Side chains at the interface of a minibinder and HEAR0176

The surface that this binder covers on the UPF0102 protein HEAR0176 takes in one face of a helix, the strands beside it, a proline-rich loop and the end of the chain. The binder is a helical miniprotein of 72 residues. Every structure and binding outcome here is computed, not measured.

The target sequence: MRLPTFLKRPRTARQIVGQMGEDEALRYLQKQGLALIERNFRCKGGEIDLVMQDGDTLVFVEVRKRADKNHGGAAASVTPEKQKRLIVAAHIFLQRYKMPPACRFDVIAIDATEMNWLKNAIES

The starting binder: EPKVSDSVFEGYIQQAERQGPYSFAGILLVNAADEGLLSRAQLERYAEFLERHADDPEQRRLLAKVRARLAQ

This is the structural model for those sequences.
């Protein structure tokens, strides 16, 4: 007989404190076919909210709650400081591979009840 | 000293060749060059990559910066 491996605590307001946005983003990405590799990777000088696998591609994900109105576009930009912290973390994370997989950076922007997935958010 | 290994560096180059110089791999290369994480040999290899993309003004600018560093 195998132990249940899927049993999670019933969802209550008290146990879902401070993580609703990130948990929602993770579930959304999993429904889109991405697999979770690691959450909340931290190192000196950087951090990554979610590391996901999309086929052969490693996807570094930033989850952001918007402070602005729902404008799109400009609110998806990553500040220079945040971009540097993500890049530092990506360099360190990738050292675990003998040959690093293809990778990209995505943003999940959460605005009240709407979730926007912005692929390749650190390209040009 | 957190230098980029040759295998990881080669991976960055191969990915940037496939996905373009503005891909995330291209961004990792720019950062590694700027932060002094590349050996001289890796910088020479990166310059060769930049030369192959020199029809792009930003890649030409980066090439000039890398060449200036190699001249030191």
């Amino acid at each position: 007989m195998r132990l249940p491996t899927f049993l999670k605590r019933p969802r209550t307001a008290r146990q879902i404190v401070g993580q609703m946005g990130e948990d929602e983003a993770l579930r959304y990405l999993q429904k889109q076919g991405l697999a979770l590799i690691e959450r909340n990777f931290r190192c000196k000088g950087g951090e990554i909210d979610l590391v996901m696998q999309d086929g052969d591609t490693l996807v570094f994900v930033e989850v952001r709650k918007r402070a602005d109105k729902n404008h799109g576009g400009a609110a998806a930009s990553v500040t220079p400081e945040k971009q540097k912290r993500l890049i530092v973390a990506a360099h360190i994370f990738l050292q675990r591979y003998k040959m690093p997989p293809a990778c990209r950076f995505d943003v999940i922007a959460i605005d009240a009840t709407e979730m926007n997935w912005l692929k390749n958010a650190i390209e040009s | 000293e957190p230098k980029v290994s040759d295998s990881v560096f080669e991976g960055y180059i191969q990915q940037a060749e496939r996905q373009g110089p503005y891909s995330f791999a291209g961004i990792l290369l720019v950062n590694a060059a700027d932060e002094g994480l590349l050996s001289r040999a890796q910088l020479e290899r990166y310059a060769e990559f930049l030369e192959r993309h020199a029809d792009d003004p930003e890649q030409r600018r980066l090439l000039a910066k890398v060449r200036a560093r190699l001249a030191q």

Each mutant carries one or more swaps in the binder and is compared with the baseline, the best design so far.

What verdict describes the predicted effect of N31F on binding? Improvement, and a large one. N31, on the binder's second helix, lies against target I87 and hydrogen-bonds to H91. Phenylalanine gives up that bond but covers I87, V88 and H91, while binder P2 gains contacts with target H91 and Q95. A broad nonpolar ring probably suits this greasy helix face better than a small amide. This mutant becomes the baseline.

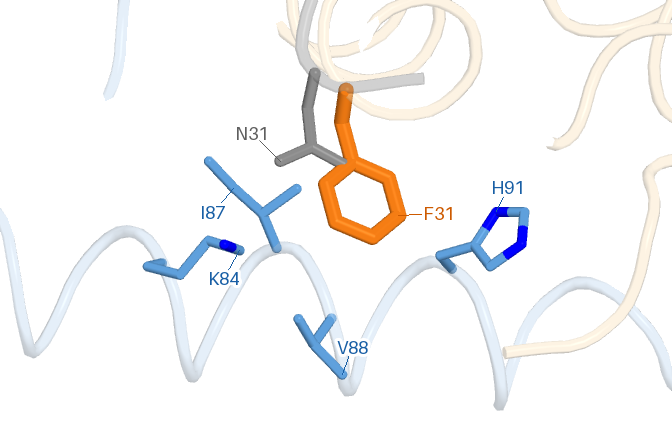
N31F, with the old side chain in gray, the new one in orange and target K84, I87, V88 and H91 in blue. In every panel, a dashed line is a polar contact in that particular model; the text follows the consensus of the predictions, so the two can differ.

Is S7E/A25E worse at binding than the baseline? Yes, it is predicted to be far worse. S7, on the first helix, hydrogen-bonds to the backbone of target K98, while A25, on the second, has no steady target contact. The mutant adds two negative charges and cannot be placed reliably, so we cannot assign the loss to either swap.

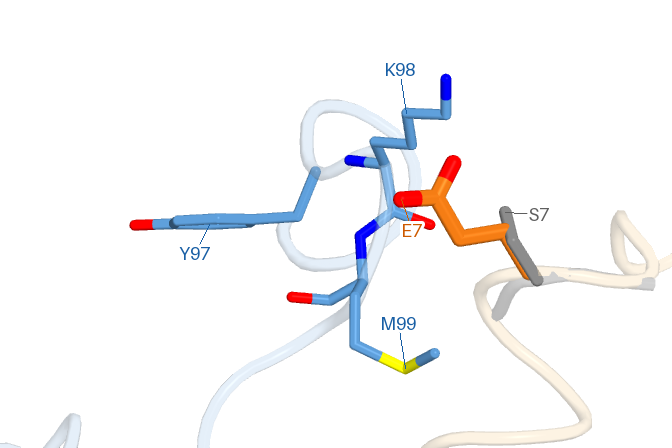
S7E laid onto the earlier design's pose, near target Y97, K98 and M99.

Where should Q19W/F31V rank against the baseline? Far below it, in the prediction. Q19, on the first helix, only grazes target A102 and C103, whereas F31 lies across the target helix. No dependable complex emerges. Valine may be too short to replace the ring, or tryptophan may crowd its surroundings.

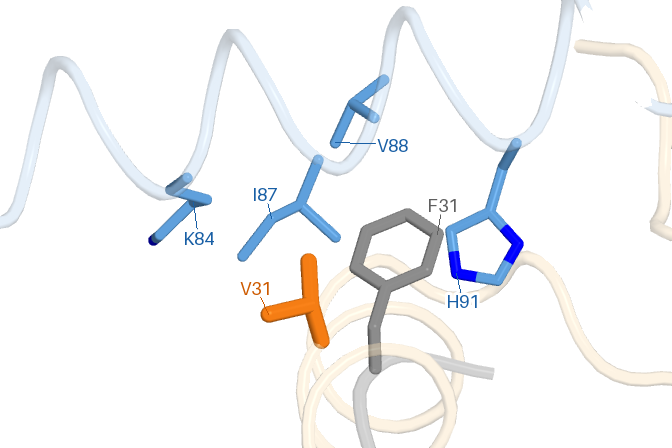
F31V beside target K84, I87, V88 and H91.

Can you help me judge whether P2F/F24L is a better binder than the baseline? No gain is predicted; they are on par. P2, in the binder's opening loop, touches target H91, I92 and Q95, while phenylalanine there just brushes H91. On the second helix, L24 keeps the contacts of F24 with target F60, C103, R104 and F105, losing A90. Leucine seems adequate for this largely nonpolar patch, though the swaps could offset each other. Neither is kept.

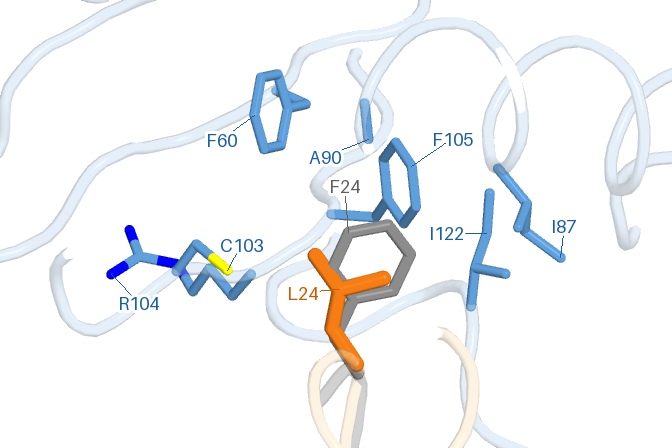
F24L among target F60, A90, C103, R104 and F105.

Could you tell me whether E35D improves binding? No, predicted binding declines sharply. E35, on the second helix, forms a salt bridge with target K84, and with aspartate the binder's position becomes uncertain. The charge is the same but the side chain is one carbon shorter, which suggests that reach matters.

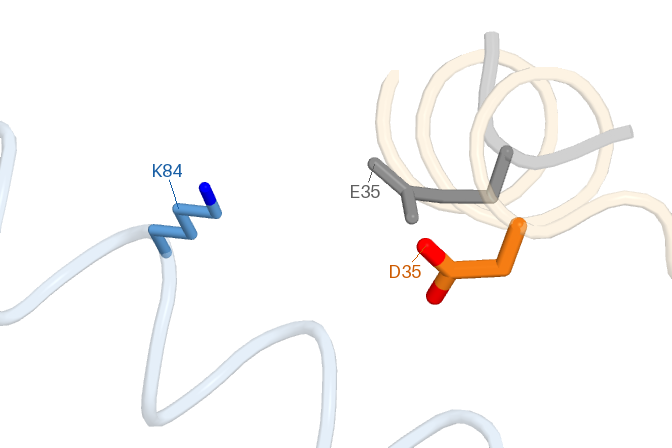
E35D and target K84.

Would Y12F outcompete the baseline for the target? No, it is expected to lose by a wide margin. Y12, on the first helix, hydrogen-bonds to target H91 and Q95 and rests against L94 and P100. Phenylalanine lacks only the hydroxyl, yet the mutant has no convincing placement. Those bonds probably help seat this version of the binder.

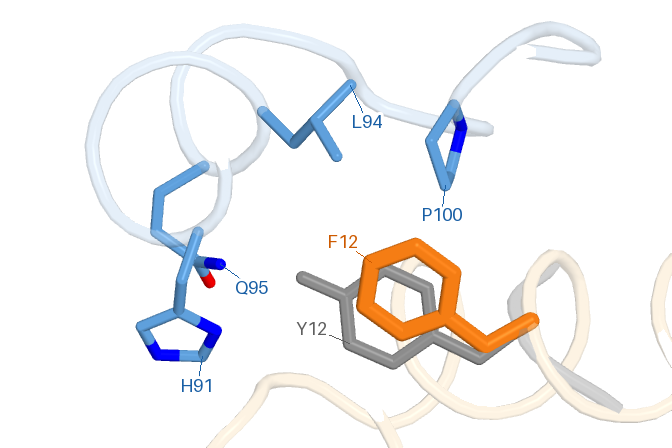
Y12F laid onto the earlier design's pose, with target H91, L94, Q95 and P100.

What is S7E/F31L predicted to do to binding? Decline, and steeply. The swaps remove both the serine that bonds to the backbone of target K98 and the ring that covers I87, V88 and H91. With no trustworthy model of the complex, their effects cannot be separated here.

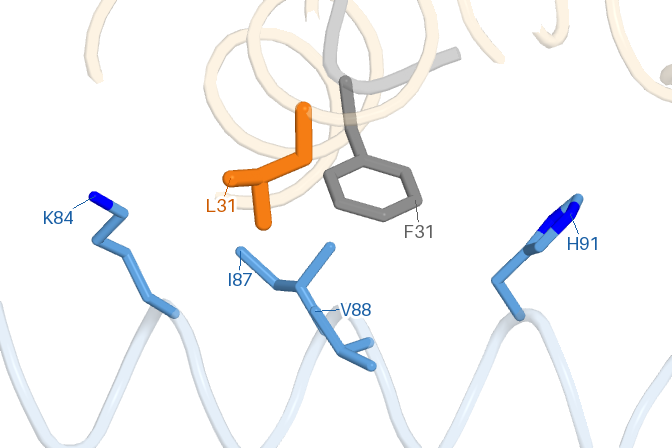
F31L facing target K84, I87, V88 and H91.

Does P2H/P21V bind less well than the baseline? Yes, it is computed to be worse. Histidine keeps the backbone hydrogen bond to target H91 and the contact with I92, but no longer lies against H91 or Q95. In the loop before the second helix, valine loses the faint touch of P21 on target S124. Thinner packing or the loss of proline's stiffness could be responsible.

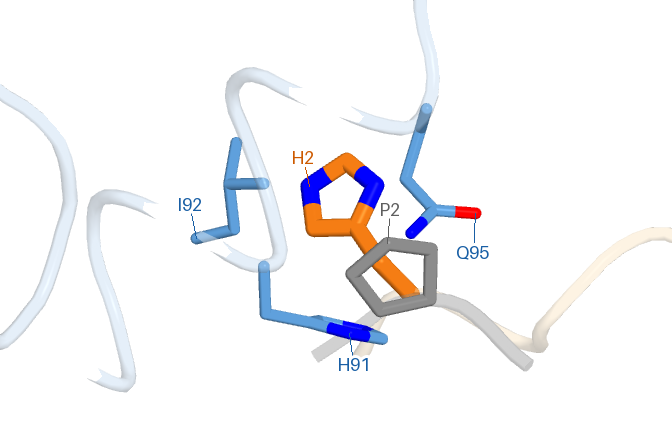
P2H next to target H91, I92 and Q95.

How would you rank L37T against the baseline? Below it, by prediction. L37, in the loop after the second helix, leans on target H91, which the smaller, more polar threonine hardly reaches. Binder P2 also loses its hold on H91 and Q95, so leucine may support this whole edge of the interface.

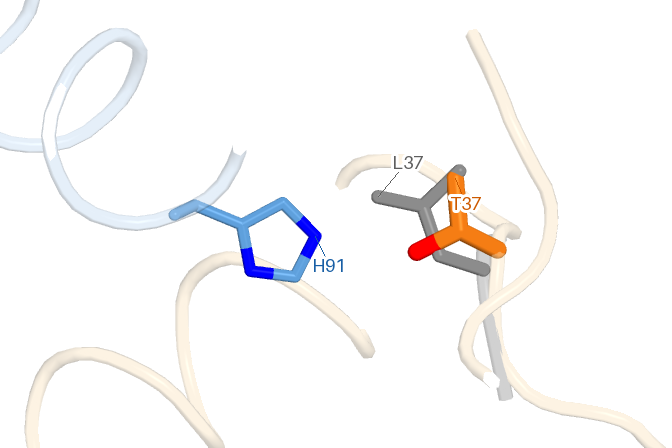
L37T and target H91.

Check this one with me: is S7E/Y22R a better binder than the baseline? Yes, it is modelled as the better binder. E7 trades serine's backbone hydrogen bond for packing against target K98. In the loop before the second helix, R22 keeps tyrosine's contacts with target S124 and adds hydrogen bonding to it. Arginine's long, flexible donor side chain plausibly suits the chain end, though neither swap is tested alone. Both are carried forward, and E7 is evidently tolerable in this setting.

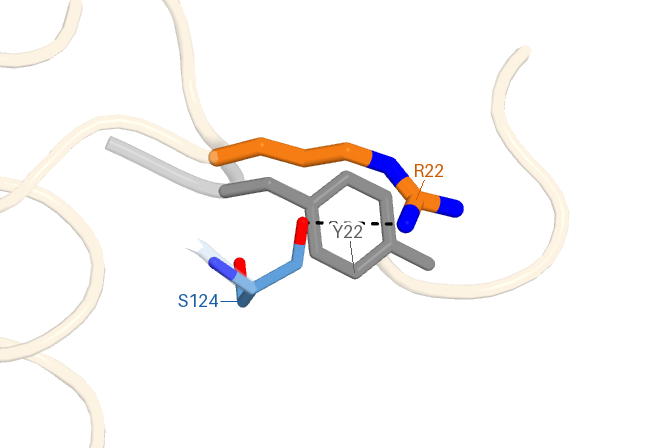
Y22R beside target S124.

Compared with this new baseline, does F31L alone improve binding? No, computed binding falls a long way. The ring's contacts with target I87, V88 and H91 give way to a complex that cannot be modelled with confidence. Since leucine is also nonpolar, the site appears to need the breadth or flatness of phenylalanine.

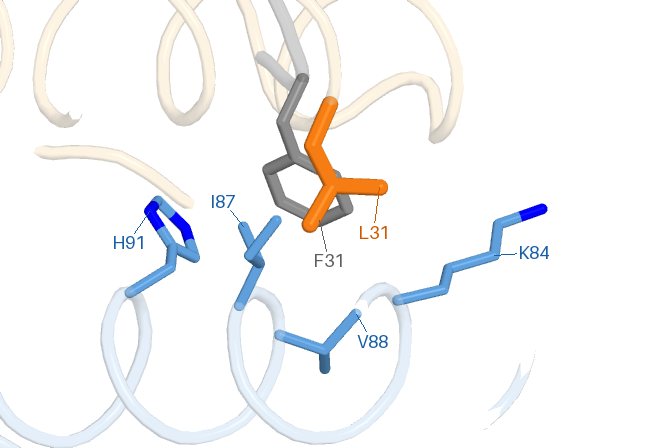
F31L with target K84, I87, V88 and H91.

Would F31L/E44R win a competition with the baseline? No, it is predicted to lose heavily. E44, on the third helix, makes no lasting target contact, and the mutant finds no clear seat. Losing the ring from the target helix is probably explanation enough, and arginine brings no rescue.

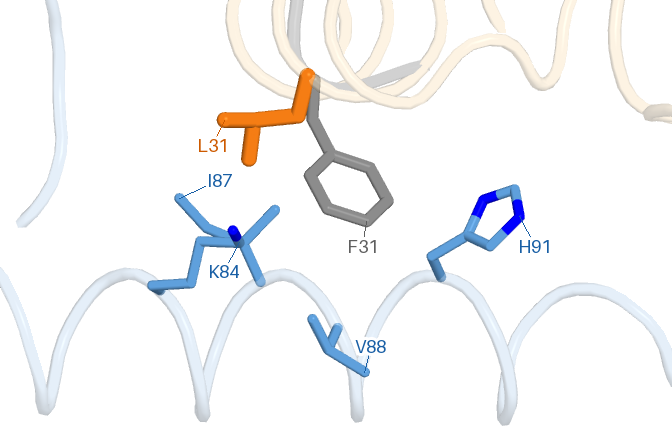
F31L laid onto the earlier design's pose, near target K84, I87, V88 and H91.

Which word sums up the expected effect of R22K/F31L? Decline, by a large amount. R22 bonds to target S124 and F31 covers the target helix, but where their replacements sit is uncertain. Because F31L alone already costs so much, we learn little about lysine at position 22.

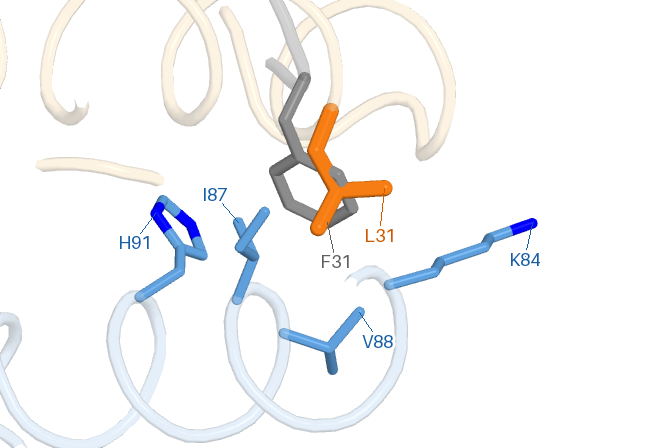
F31L alongside target K84, I87, V88 and H91.

Is I27A a poorer binder than the baseline? Yes, it is predicted to be weaker. From the second helix, I27 spans target I87 and the terminal I122, E123 and S124. Alanine reaches only I87. The larger side chain likely fills the space between the target's helix and its tail.

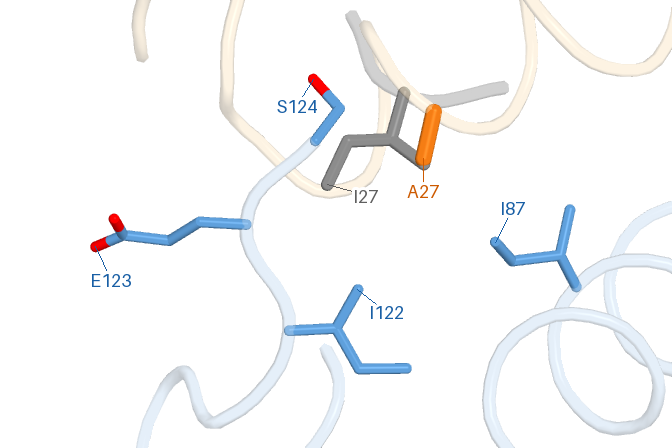
I27A among target I87, I122, E123 and S124.

Where does L28M/E58R belong relative to the baseline? Above it, in predicted binding. On the second helix, M28 keeps leucine's contact with target H91 and also reaches I87. On the fourth, E58 has no steady target partner, whereas R58 lies against S124 and hydrogen-bonds to its backbone. Flexible nonpolar packing and a positive charge near the chain end may each help. Elsewhere, binder F24 gains target L94 and binder I27 gains F105, while Y12 loses its bonds to H91 and Q95. Both swaps join the baseline.

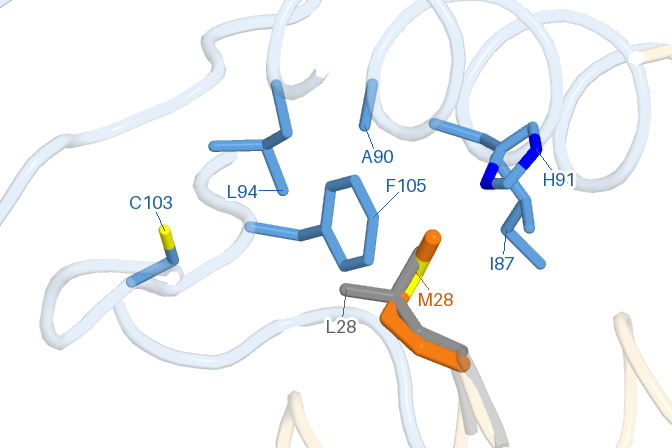
L28M with target I87, A90, H91, L94, C103 and F105.

Would you call E7M a better binder than the baseline? No, the prediction puts them on par. E7 now rests on target M99, and methionine touches both K98 and M99. The added contact brings no evident benefit, so E7 stays.

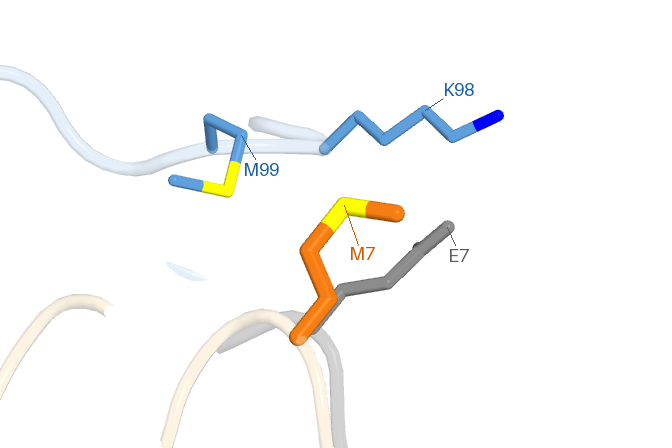
E7M beside target K98 and M99.

The best design overall is S7E/Y22R/L28M/N31F/E58R, predicted to bind far better than the start.

Its sequence: EPKVSDEVFEGYIQQAERQGPRSFAGIMLVFAADEGLLSRAQLERYAEFLERHADDPRQRRLLAKVRARLAQ

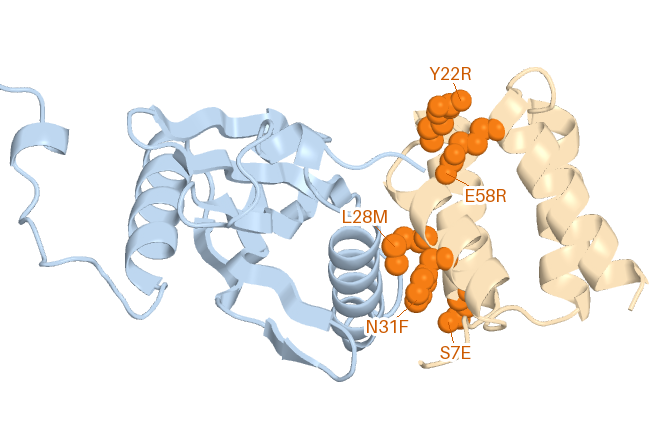
The final complex, with the target in pale blue, the binder in pale orange and side chains that differ from the start as orange spheres.

What, then, does this target want from a binder? The predictions favor a nonpolar face on the second helix: phenylalanine at 31 over target I87, V88 and H91, a bulky aliphatic residue at 27, and phenylalanine or perhaps leucine at 24 against the strands. Around it, they favor glutamate at 35 reaching target K84, and leucine at 37 and probably proline at 2 beside H91. Methionine at 28 and arginines at 22 and 58, near the target's tail, are favored too, though only as members of paired swaps. Position 7 can accept different side chains.

The predictions mostly argue against trimming: avoid leucine or asparagine at 31, alanine at 27, aspartate at 35 and threonine at 37. Tyrosine is also the safer choice over phenylalanine at 12, although its hydrogen bonds to the target are absent from the final model.